Interviewer: The target is the ligand-binding domain of an AsnC/Lrp transcription regulator from an unclassified Nitrososphaerota archaeon: MSKAFVLLNCDIGSHDTIIDELLTFKGVSYAHKTHGVYDIIVMLELSSQQELRIGIEKIRRMDALRSSLTLIVTKE

The starting design is an antibody Fv: VH: QVQLVESGPGRVKPSQTLSLTCTVSGDSISKRFLHWNWIRQPAGKELEWIGRIDSSGSTDYNPSLKSRVTISVDRSKNEFSLTLNSVTAADTAVYFCGRSESFTPIAYWGQGTLVTVSS VL: AIQMTQSPSTLSASVGDRVTITCRASQDIEYSLAWYQQKPGKAPKLLIYDLLFLQSGVPTRFSGSGSGTEFTLTISSLQPDDFASYYCQQYYDGTTFGRGTKVEIK

Backbone model:
């Protein structure tokens, strides 16, 4: 399994709507509000690096996002 | 399980208005992020997307049909409808309703209903 | 509007053959491409969505590939149940179907 965390900042008042939509995406294991530099953390888990890249791009296309940071989980 | 069923008259006279209804069960037509589509297919020919409507009532239509087409929702009946004005024989087709999500393809289809435009 | 050019229009094949069907988009549609199978008198059945994800219940002999403007559906070993028409669909902006490919017995 290929994993990534995606950290999101979103427009004021859009957190719940964005989380609700994220939870409909394939490979999203969880999505939570956070306190700090970012507003939302999402974990993606998919079968391949190609699938993971598509999942990340789908998240990045969502309306009402101000910024994102992707952290790909490395293998040892 | 979500099911979609098309209903309406099987025959419409030329120059009249074609009206179809899609009855949705197993899901709410008011649910966010869902899009409700109409698609048609003339006998032996390719699929043609007609348009869609979302839970907010926002519509998107095929430019080639836009001047004649209206799609609407009836939330109390859990239905959505197609109106196609000024029909001709070229509008004879099997009409399908279908459900998609934001940025997704049409995964759920009705069985289709044949509409024939003839005198 | 985004145009989808699908080829070939008809393809003759035998059971066991590797079959490829191509769609080209008139602009970059990223990953927003699906493939459908349709048998006579039936509604289309979704096979592949978002370029390469297999719909639940679809056999693994079906696969999608491509990028940007050129996309391919592959059937690795054609089975008797696979003789049907196949359509691509873009959903990047509005919705457009390809004209279809009929896969026939050789």
């Amino acid at each position: 399994m290929s994993k990534a965390f995606v950290l999101l900042n979103c427009d004021i008042g859009s957190h719940d709507t964005i989380i609700d939509e994220l939870l409909t995406f394939k490979g999203v294991s969880y999505a939570h509000k956070t306190h700090g530099v970012y507003d939302i953390i999402v974990m993606l888990e998919l079968s391949s690096q190609q699938e993971l890249r598509i999942g990340i791009e789908k998240i990045r296309r969502m309306d009402a996002l101000r910024s994102s940071l992707t952290l790909i989980v490395t293998k040892e | 399980q979500v099911q979609l069923v098309e209903s309406g008259p099987g025959r419409v006279k030329p120059s009249q208005t074609l009206s179809l209804t899609c009855t949705v069960s197993g899901d709410s037509i008011s649910k966010r992020f869902l899009h409700w589509n109409w698609i048609r297919q003339p006998a032996g020919k390719e699929l043609e997307w007609i348009g869609r409507i979302d839970s907010s009532g926002s519509t998107d239509y095929n430019p080639s049909l836009k001047s004649r087409v209206t799609i609407s929702v009836d939330r109390s009946k859990n239905e959505f409808s197609l109106t196609l004005n000024s029909v001709t024989a070229a509008d004879t087709a099997v009409y399908f309703c279908g459900r998609s999500e934001s940025f997704t393809p049409i995964a759920y289809w009705g069985q289709g209903t044949l509409v024939t435009v003839s005198s | 509007a985004i145009q989808m050019t699908q080829s070939p229009s008809t393809l003759s094949a035998s059971v066991g053959d590797r079959v490829t069907i191509t769609c080209r988009a008139s602009q970059d549609i990223e990953y927003s491409l699906a493939w459908y199978q349709q048998k006579p008198g039936k509604a289309p059945k979704l096979l592949i969505y978002d370029l390469l994800f297999l719909q639940s219940g679809v056999p693994t002999r079906f696969s999608g590939s491509g990028s940007g403007t050129e996309f391919t559906l592959t059937i690795s070993s054609l089975q008797p149940d696979d003789f049907a028409s196949y359509y691509c669909q873009q959903y990047y902006d509005g919705t457009t179907f390809g004209r279809g490919t009929k896969v026939e017995i050789k």

How does it sit?

Designer: Mostly against the target's helices. VH Arg32 and Phe33 meet target Thr17, Asp20 and Glu21. VL Tyr31 and CDR-L2 cover the stretch from target Gln50 to Arg61, where VL Asp50 forms a salt bridge with Lys58. Numbering is sequential along each chain, and residues without VH or VL are the target's. All structures and binding effects here are computed, not measured.

Interviewer: VL Tyr31 lies against target Ile54, Glu57, Lys58 and Arg61. Would Tyr31 to Arg likely compromise the hold?

Designer: Yes, severely: no reliable binding pose is predicted. Arginine probably cannot replace the ring's packing, and it brings positive charge near Lys58 and Arg61.

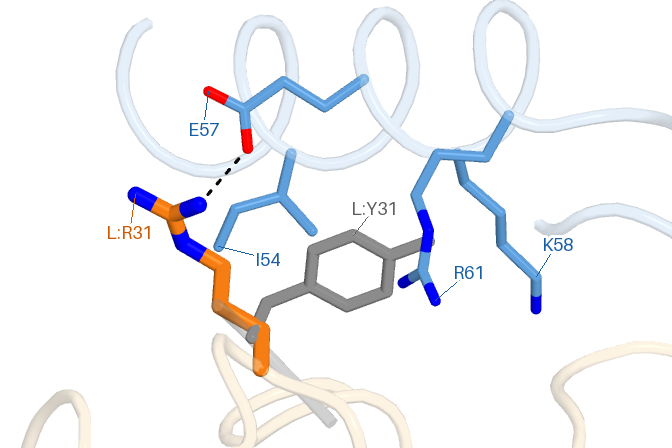
VL Tyr31 to Arg beside target Ile54, Glu57, Lys58 and Arg61, with the old side chain gray, the new orange and the target blue. The close-ups each come from a single predicted structure, whose polar contacts are dashed; the text goes by what most predictions agree on, which may be fewer bonds.

Interviewer: VL Tyr49 grazes target Lys26, and VL Asp50 pairs with Lys58. Would ordering Tyr49 to Asp with Asp50 to Gln give me a better binder?

Designer: No, a far worse one is predicted, with no dependable pose. Losing the salt bridge is a plausible cause, though either change could contribute.

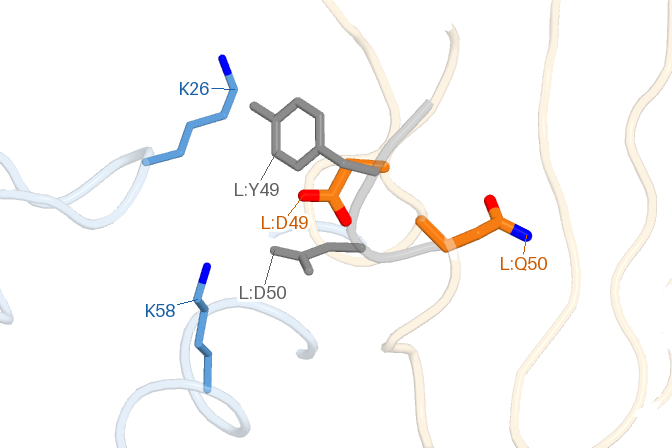
VL Tyr49 to Asp and Asp50 to Gln, overlaid on the parent's pose, with target Lys26 and Lys58.

Interviewer: VH Phe103 and VL Tyr92 rest on target Arg61, and VL Leu52 on Gln50, Glu51 and Ile54. Is combining Phe103 to Met, Leu52 to Met and Tyr92 to Ser expected to enhance or reduce affinity?

Designer: It is expected to do neither, so the parent sequence stays. VH Met103 reaches Lys58 and Met62 as well as Arg61, VL Met52 keeps leucine's partners, and VL Ser92 loses contact. Gains and losses may cancel.

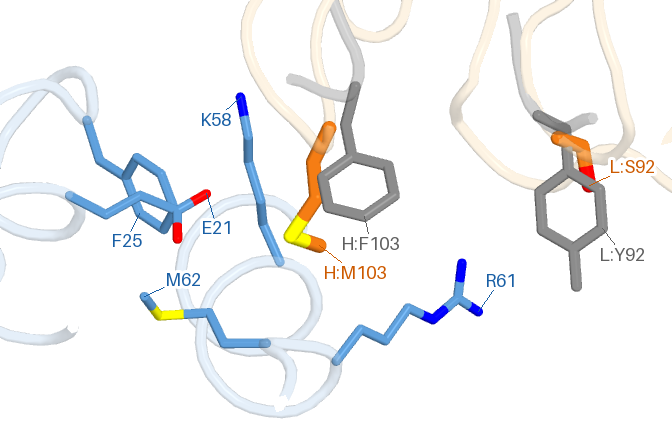
VH Phe103 to Met and VL Tyr92 to Ser, with target Glu21, Phe25, Lys58, Arg61 and Met62.

Interviewer: VL Tyr31 and Tyr92 both touch target Arg61. What happens if we change both to Phe?

Designer: Predicted binding gets much weaker, and the pose becomes uncertain. Only the hydroxyls are removed. Since VL Ser92 is tolerated in the previous design, I suspect VL Tyr31's hydroxyl matters more.

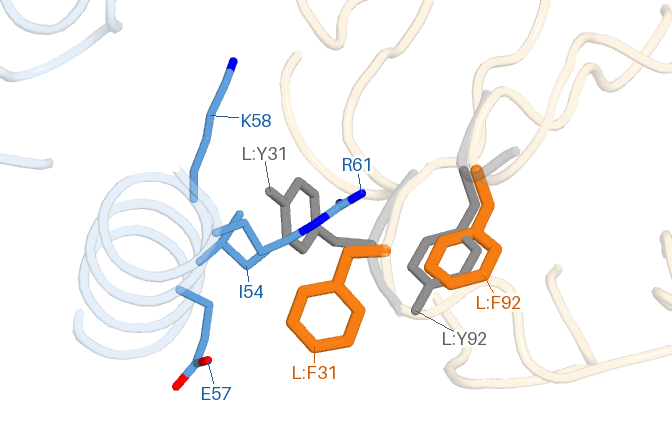
VL Tyr31 to Phe and Tyr92 to Phe, overlaid on the parent's pose, with target Ile54, Glu57, Lys58 and Arg61.

Interviewer: Return to VH Phe103, on target Arg61, and VL Leu52, beside Ile54. Would Phe103 to Leu with Leu52 to Ile likely compromise the hold?

Designer: Unlikely; it is predicted to tighten, and this becomes the parent sequence. VH Leu103 packs against Lys58, Arg61 and Met62, VL Ile52 retains leucine's contacts, and VH Glu101 gains a hydrogen bond to Thr24. Branched aliphatic side chains may fit these surfaces better, but neither change can take the credit alone.

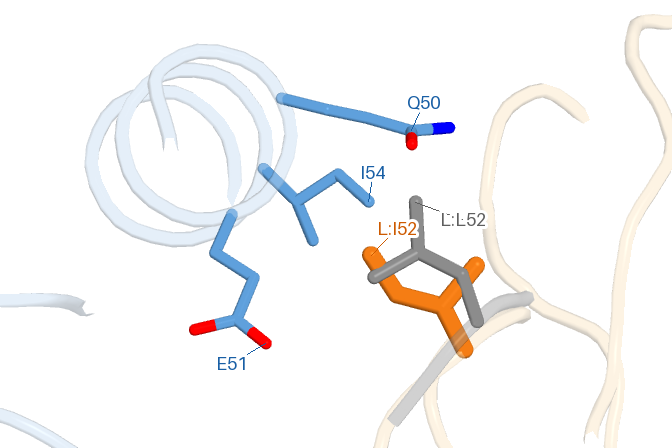
VL Leu52 to Ile, with target Gln50, Glu51 and Ile54.

Interviewer: VH Phe33 now covers target Asp20, Glu21 and Thr24, while VL Asp50 holds Lys58. Would Phe33 to Gln with Asp50 to Met make a better binder?

Designer: No, the prediction is far worse, without a credible pose. The design gives up both an aromatic surface and a charge pair, and either loss could explain it.

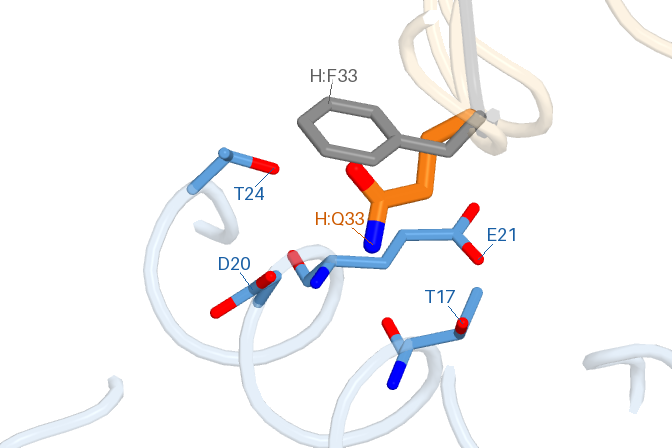
VH Phe33 to Gln, overlaid on the parent's pose, with target Thr17, Asp20, Glu21 and Thr24.

Interviewer: Beside VL Asp50 and its salt bridge, VL Leu51 touches target Ile54. What is expected of Asp50 to Tyr with Leu51 to Phe?

Designer: A large drop in predicted affinity, and no settled pose. The rings may crowd the helix, and neither offers Lys58 a negative charge.

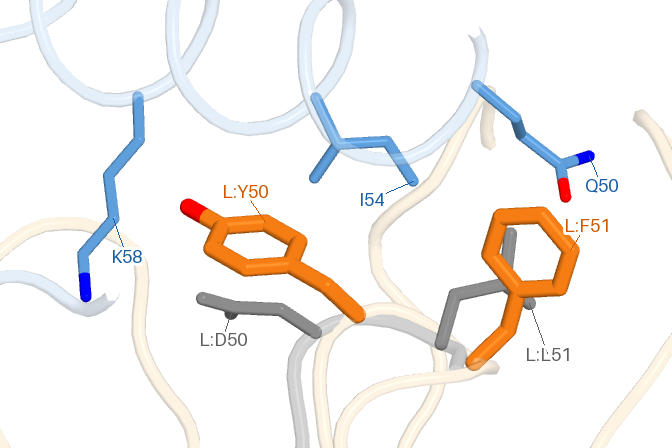
VL Asp50 to Tyr and Leu51 to Phe, with target Gln50, Ile54 and Lys58.

Interviewer: VH Thr104 brushes target Lys58, the partner of VL Asp50. What happens with Thr104 to Gly and Asp50 to Arg?

Designer: Modelled binding weakens greatly, leaving no trustworthy pose. Arginine probably turns attraction to Lys58 into repulsion, and glycine may loosen CDR-H3.

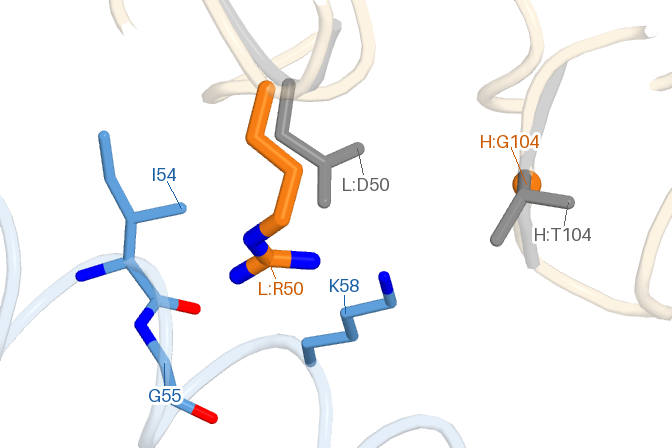
VL Asp50 to Arg and VH Thr104 to Gly, overlaid on the parent's pose, with target Ile54, Gly55 and Lys58.

Interviewer: VH Ser102 hydrogen-bonds to target Glu21, VH Leu103 lies on Lys58, Arg61 and Met62, and VL Asp50 pairs with Lys58. Would Ser102 to Thr, Leu103 to Gly and Asp50 to Tyr compromise the hold?

Designer: Yes, badly, according to the prediction, which finds no convincing pose. Glycine removes leucine's packing. Every design lacking VL Asp50 so far fares this way, which implicates the salt bridge, although each carries other changes.

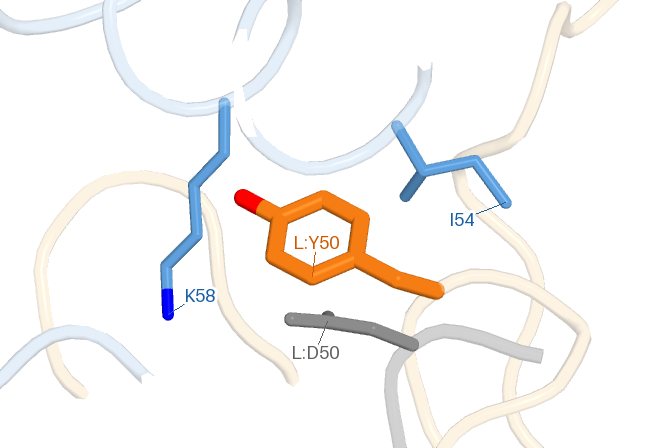
VL Asp50 to Tyr, with target Ile54 and Lys58.

Interviewer: VL Ile52 sits against target Gln50, Glu51 and Ile54. Would ordering Ile52 to Trp give me a better binder?

Designer: No, a much poorer one is predicted, its placement unresolved. Leucine, methionine and isoleucine all fit here, so tryptophan is probably too bulky.

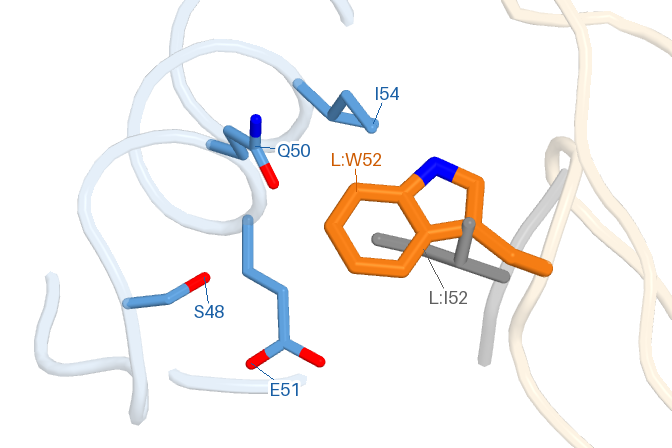
VL Ile52 to Trp, with target Ser48, Gln50, Glu51 and Ile54.

Interviewer: VL Tyr31 lies along the helix, now hydrogen-bonding to target Arg61. VL Tyr92 also holds Arg61, and VL Tyr49 skims Lys26. Would Tyr31 to Trp, Tyr49 to Trp and Tyr92 to Glu together enhance or reduce affinity?

Designer: They are expected to reduce it sharply, with no reliable pose. The effects cannot be separated, but the result fits VL position 31 needing tyrosine's particular shape and hydroxyl.

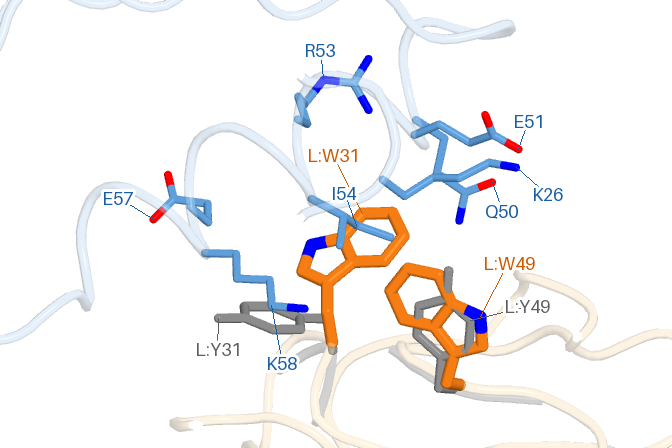
VL Tyr31 to Trp and Tyr49 to Trp, overlaid on the parent's pose, with target Lys26, Gln50, Glu51, Arg53, Ile54, Glu57 and Lys58.

Interviewer: VL Phe53 contacts target Lys26, Glu51 and Ile54. What happens if we go with Phe53 to Tyr?

Designer: Predicted binding improves, and this becomes the parent sequence. The ring stays against Lys26 and Glu51, and the new hydrogen bond to Glu51 is the likely reason. Elsewhere, VH Arg32 gains a salt bridge with Asp20, while VH Glu101 loses its bond to Thr24.

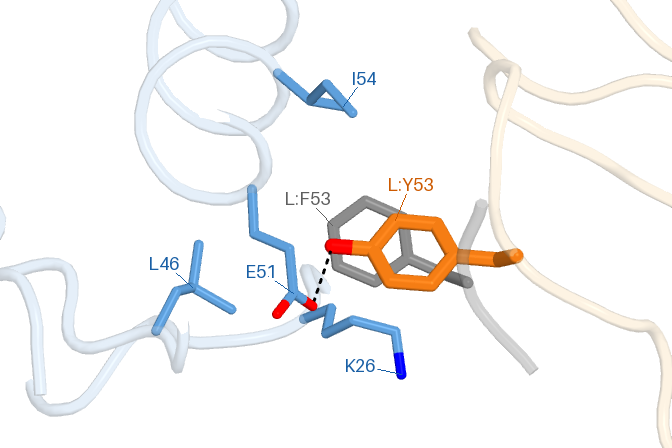
VL Phe53 to Tyr, with target Lys26, Leu46, Glu51 and Ile54.

Interviewer: VL Leu51 now only grazes target Gln50. Would Leu51 to Phe alone compromise the hold?

Designer: Yes, it is predicted to weaken. The ring packs against Gln50 and Ile54, but VH Arg32 loses packing on Asp20 as it picks up Thr17, and VL Tyr31 trades Arg53 for Lys58. The added bulk may nudge the interface, though the contacts don't clearly explain the loss.

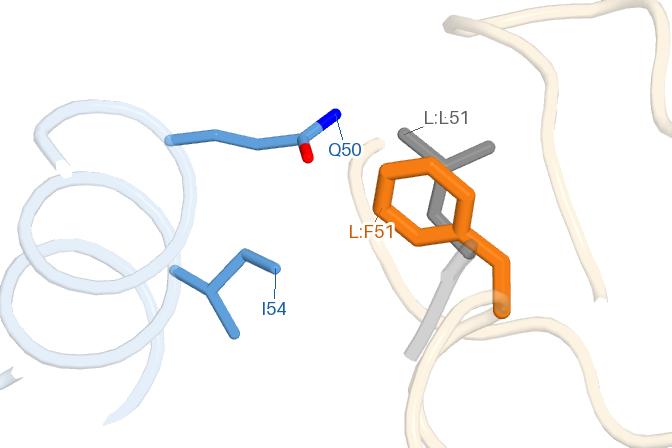
VL Leu51 to Phe, with target Gln50 and Ile54.

Interviewer: VL Tyr53 holds target Lys26 and Glu51, and VL Tyr91 just reaches Arg61. Would Tyr53 to Pro with Tyr91 to Ser make a better binder?

Designer: No, a far worse one is predicted, lacking a clear pose. Proline removes the ring and hydroxyl and may distort CDR-L2. Losing VL Tyr91 could also matter.

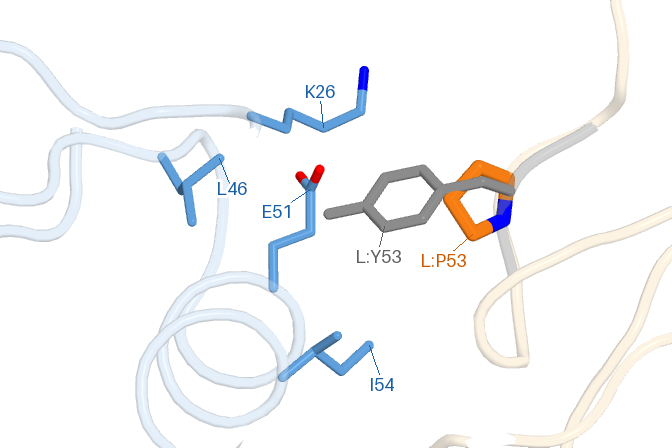
VL Tyr53 to Pro, overlaid on the parent's pose, with target Lys26, Leu46, Glu51 and Ile54.

Interviewer: VH Ser100 has no lasting target contact, VH Ser102 bonds to Glu21, and VL Glu30 sits against Glu57. Would Ser100 to Ala, Ser102 to Thr and Glu30 to Thr enhance or reduce affinity?

Designer: They are expected to enhance it, and all are carried into the parent sequence. VH Ala100 stays clear of the target, VH Thr102 lightly touches Glu21 and Lys58 without the hydrogen bond, and VL Thr30 skims Glu57. Relieving repulsion between the glutamates is a plausible reason, but that change is never isolated.

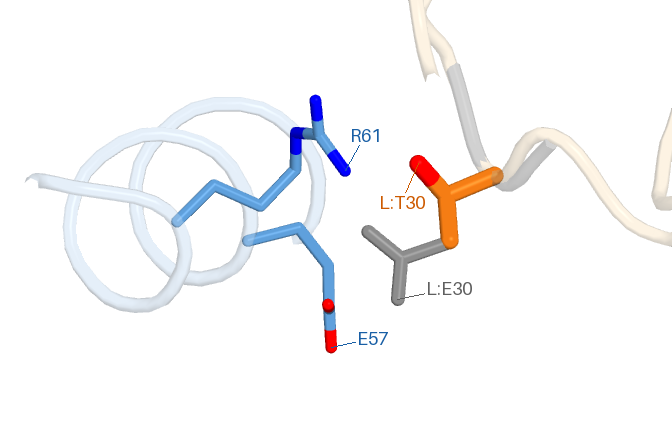
VL Glu30 to Thr, with target Glu57 and Arg61.

Interviewer: VH Ser58 makes no steady contact, and VL Leu51 brushes target Gln50. What happens with Ser58 to Asn and Leu51 to Ala?

Designer: Predicted binding is roughly unchanged, so the parent sequence stays. Neither new residue engages the target, while VL Asp50 and Tyr53 gain packing on Ile54 and VL Thr30 on Glu57. The leucine seems dispensable.

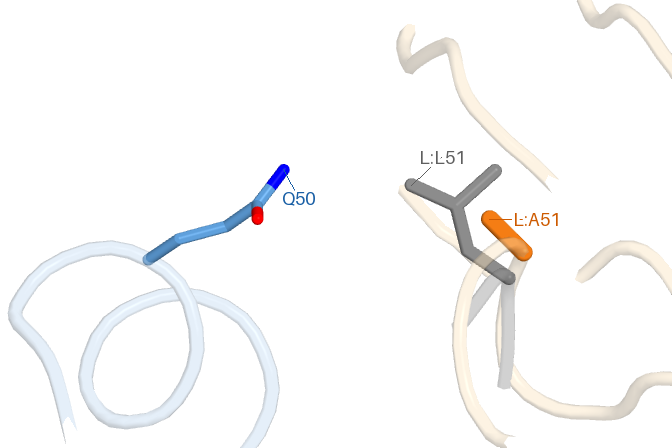
VL Leu51 to Ala, with target Gln50.

Interviewer: Neither VH Gly57 nor VL Gly94 holds the target. Would Gly57 to Glu with Gly94 to Leu compromise the hold?

Designer: Unlikely; it is predicted to stay about the same, and neither is kept. Both new side chains remain out of contact, which probably explains it.

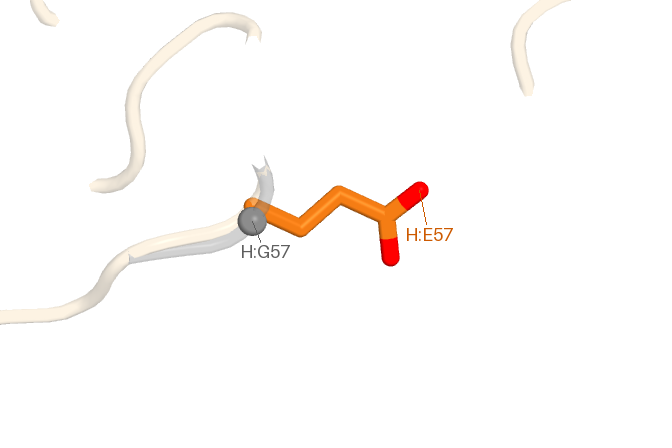
VH Gly57 to Glu, with no target residue close enough to draw.

Interviewer: VH Arg32 forms a salt bridge with target Asp20, and VL Ser32 grazes Arg61. Would Arg32 to Asn with Ser32 to Asp give me a better binder?

Designer: No, a worse one is predicted. VL Asp32 gains a salt bridge with Arg61, but VH Asn32 loses touch with the target. The new pair apparently cannot make up for releasing Asp20.

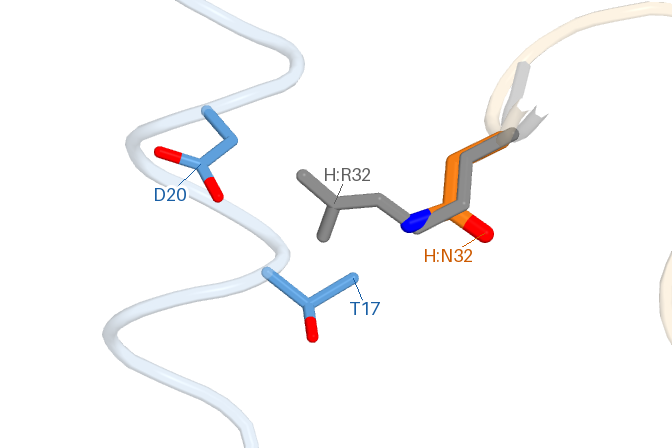
VH Arg32 to Asn, with target Thr17 and Asp20.

Interviewer: Which design comes out best?

Designer: The one carrying VH Ser100 to Ala, Ser102 to Thr and Phe103 to Leu, with VL Glu30 to Thr, Leu52 to Ile and Phe53 to Tyr. It is predicted to bind far better than the start, with a confidently modelled interface.

Its sequence is: VH: QVQLVESGPGRVKPSQTLSLTCTVSGDSISKRFLHWNWIRQPAGKELEWIGRIDSSGSTDYNPSLKSRVTISVDRSKNEFSLTLNSVTAADTAVYFCGRAETLTPIAYWGQGTLVTVSS VL: AIQMTQSPSTLSASVGDRVTITCRASQDITYSLAWYQQKPGKAPKLLIYDLIYLQSGVPTRFSGSGSGTEFTLTISSLQPDDFASYYCQQYYDGTTFGRGTKVEIK

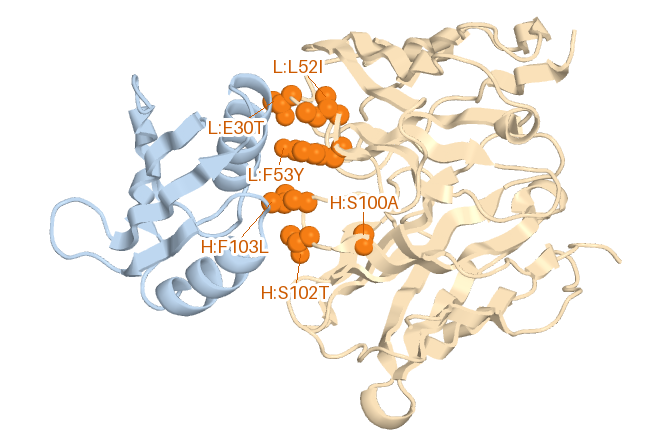
The whole final complex, with the target pale blue, the binder pale orange and side chains that differ from the start as orange spheres.

Interviewer: What does this target want from a binder?

Designer: The predictions favor complementary charges: VL Asp50 against target Lys58, VH Arg32 against Asp20, and probably a neutral residue at VL position 30 beside Glu57. They favor tyrosine at VL position 31, lying along Arg53, Ile54 and Glu57, and at VL position 53, hydrogen-bonding to Glu51. Medium-sized aliphatic side chains suit VL position 52, against Gln50 and Ile54, and VH position 103, against Lys58, Arg61 and Met62. VH Phe33, over Thr17, Asp20 and Glu21, and VL Tyr92, on Arg61, complete the interface, though neither is changed alone.

They argue against replacing VL Tyr31, giving up either salt bridge, or putting bulky rings at VL positions 51 and 52.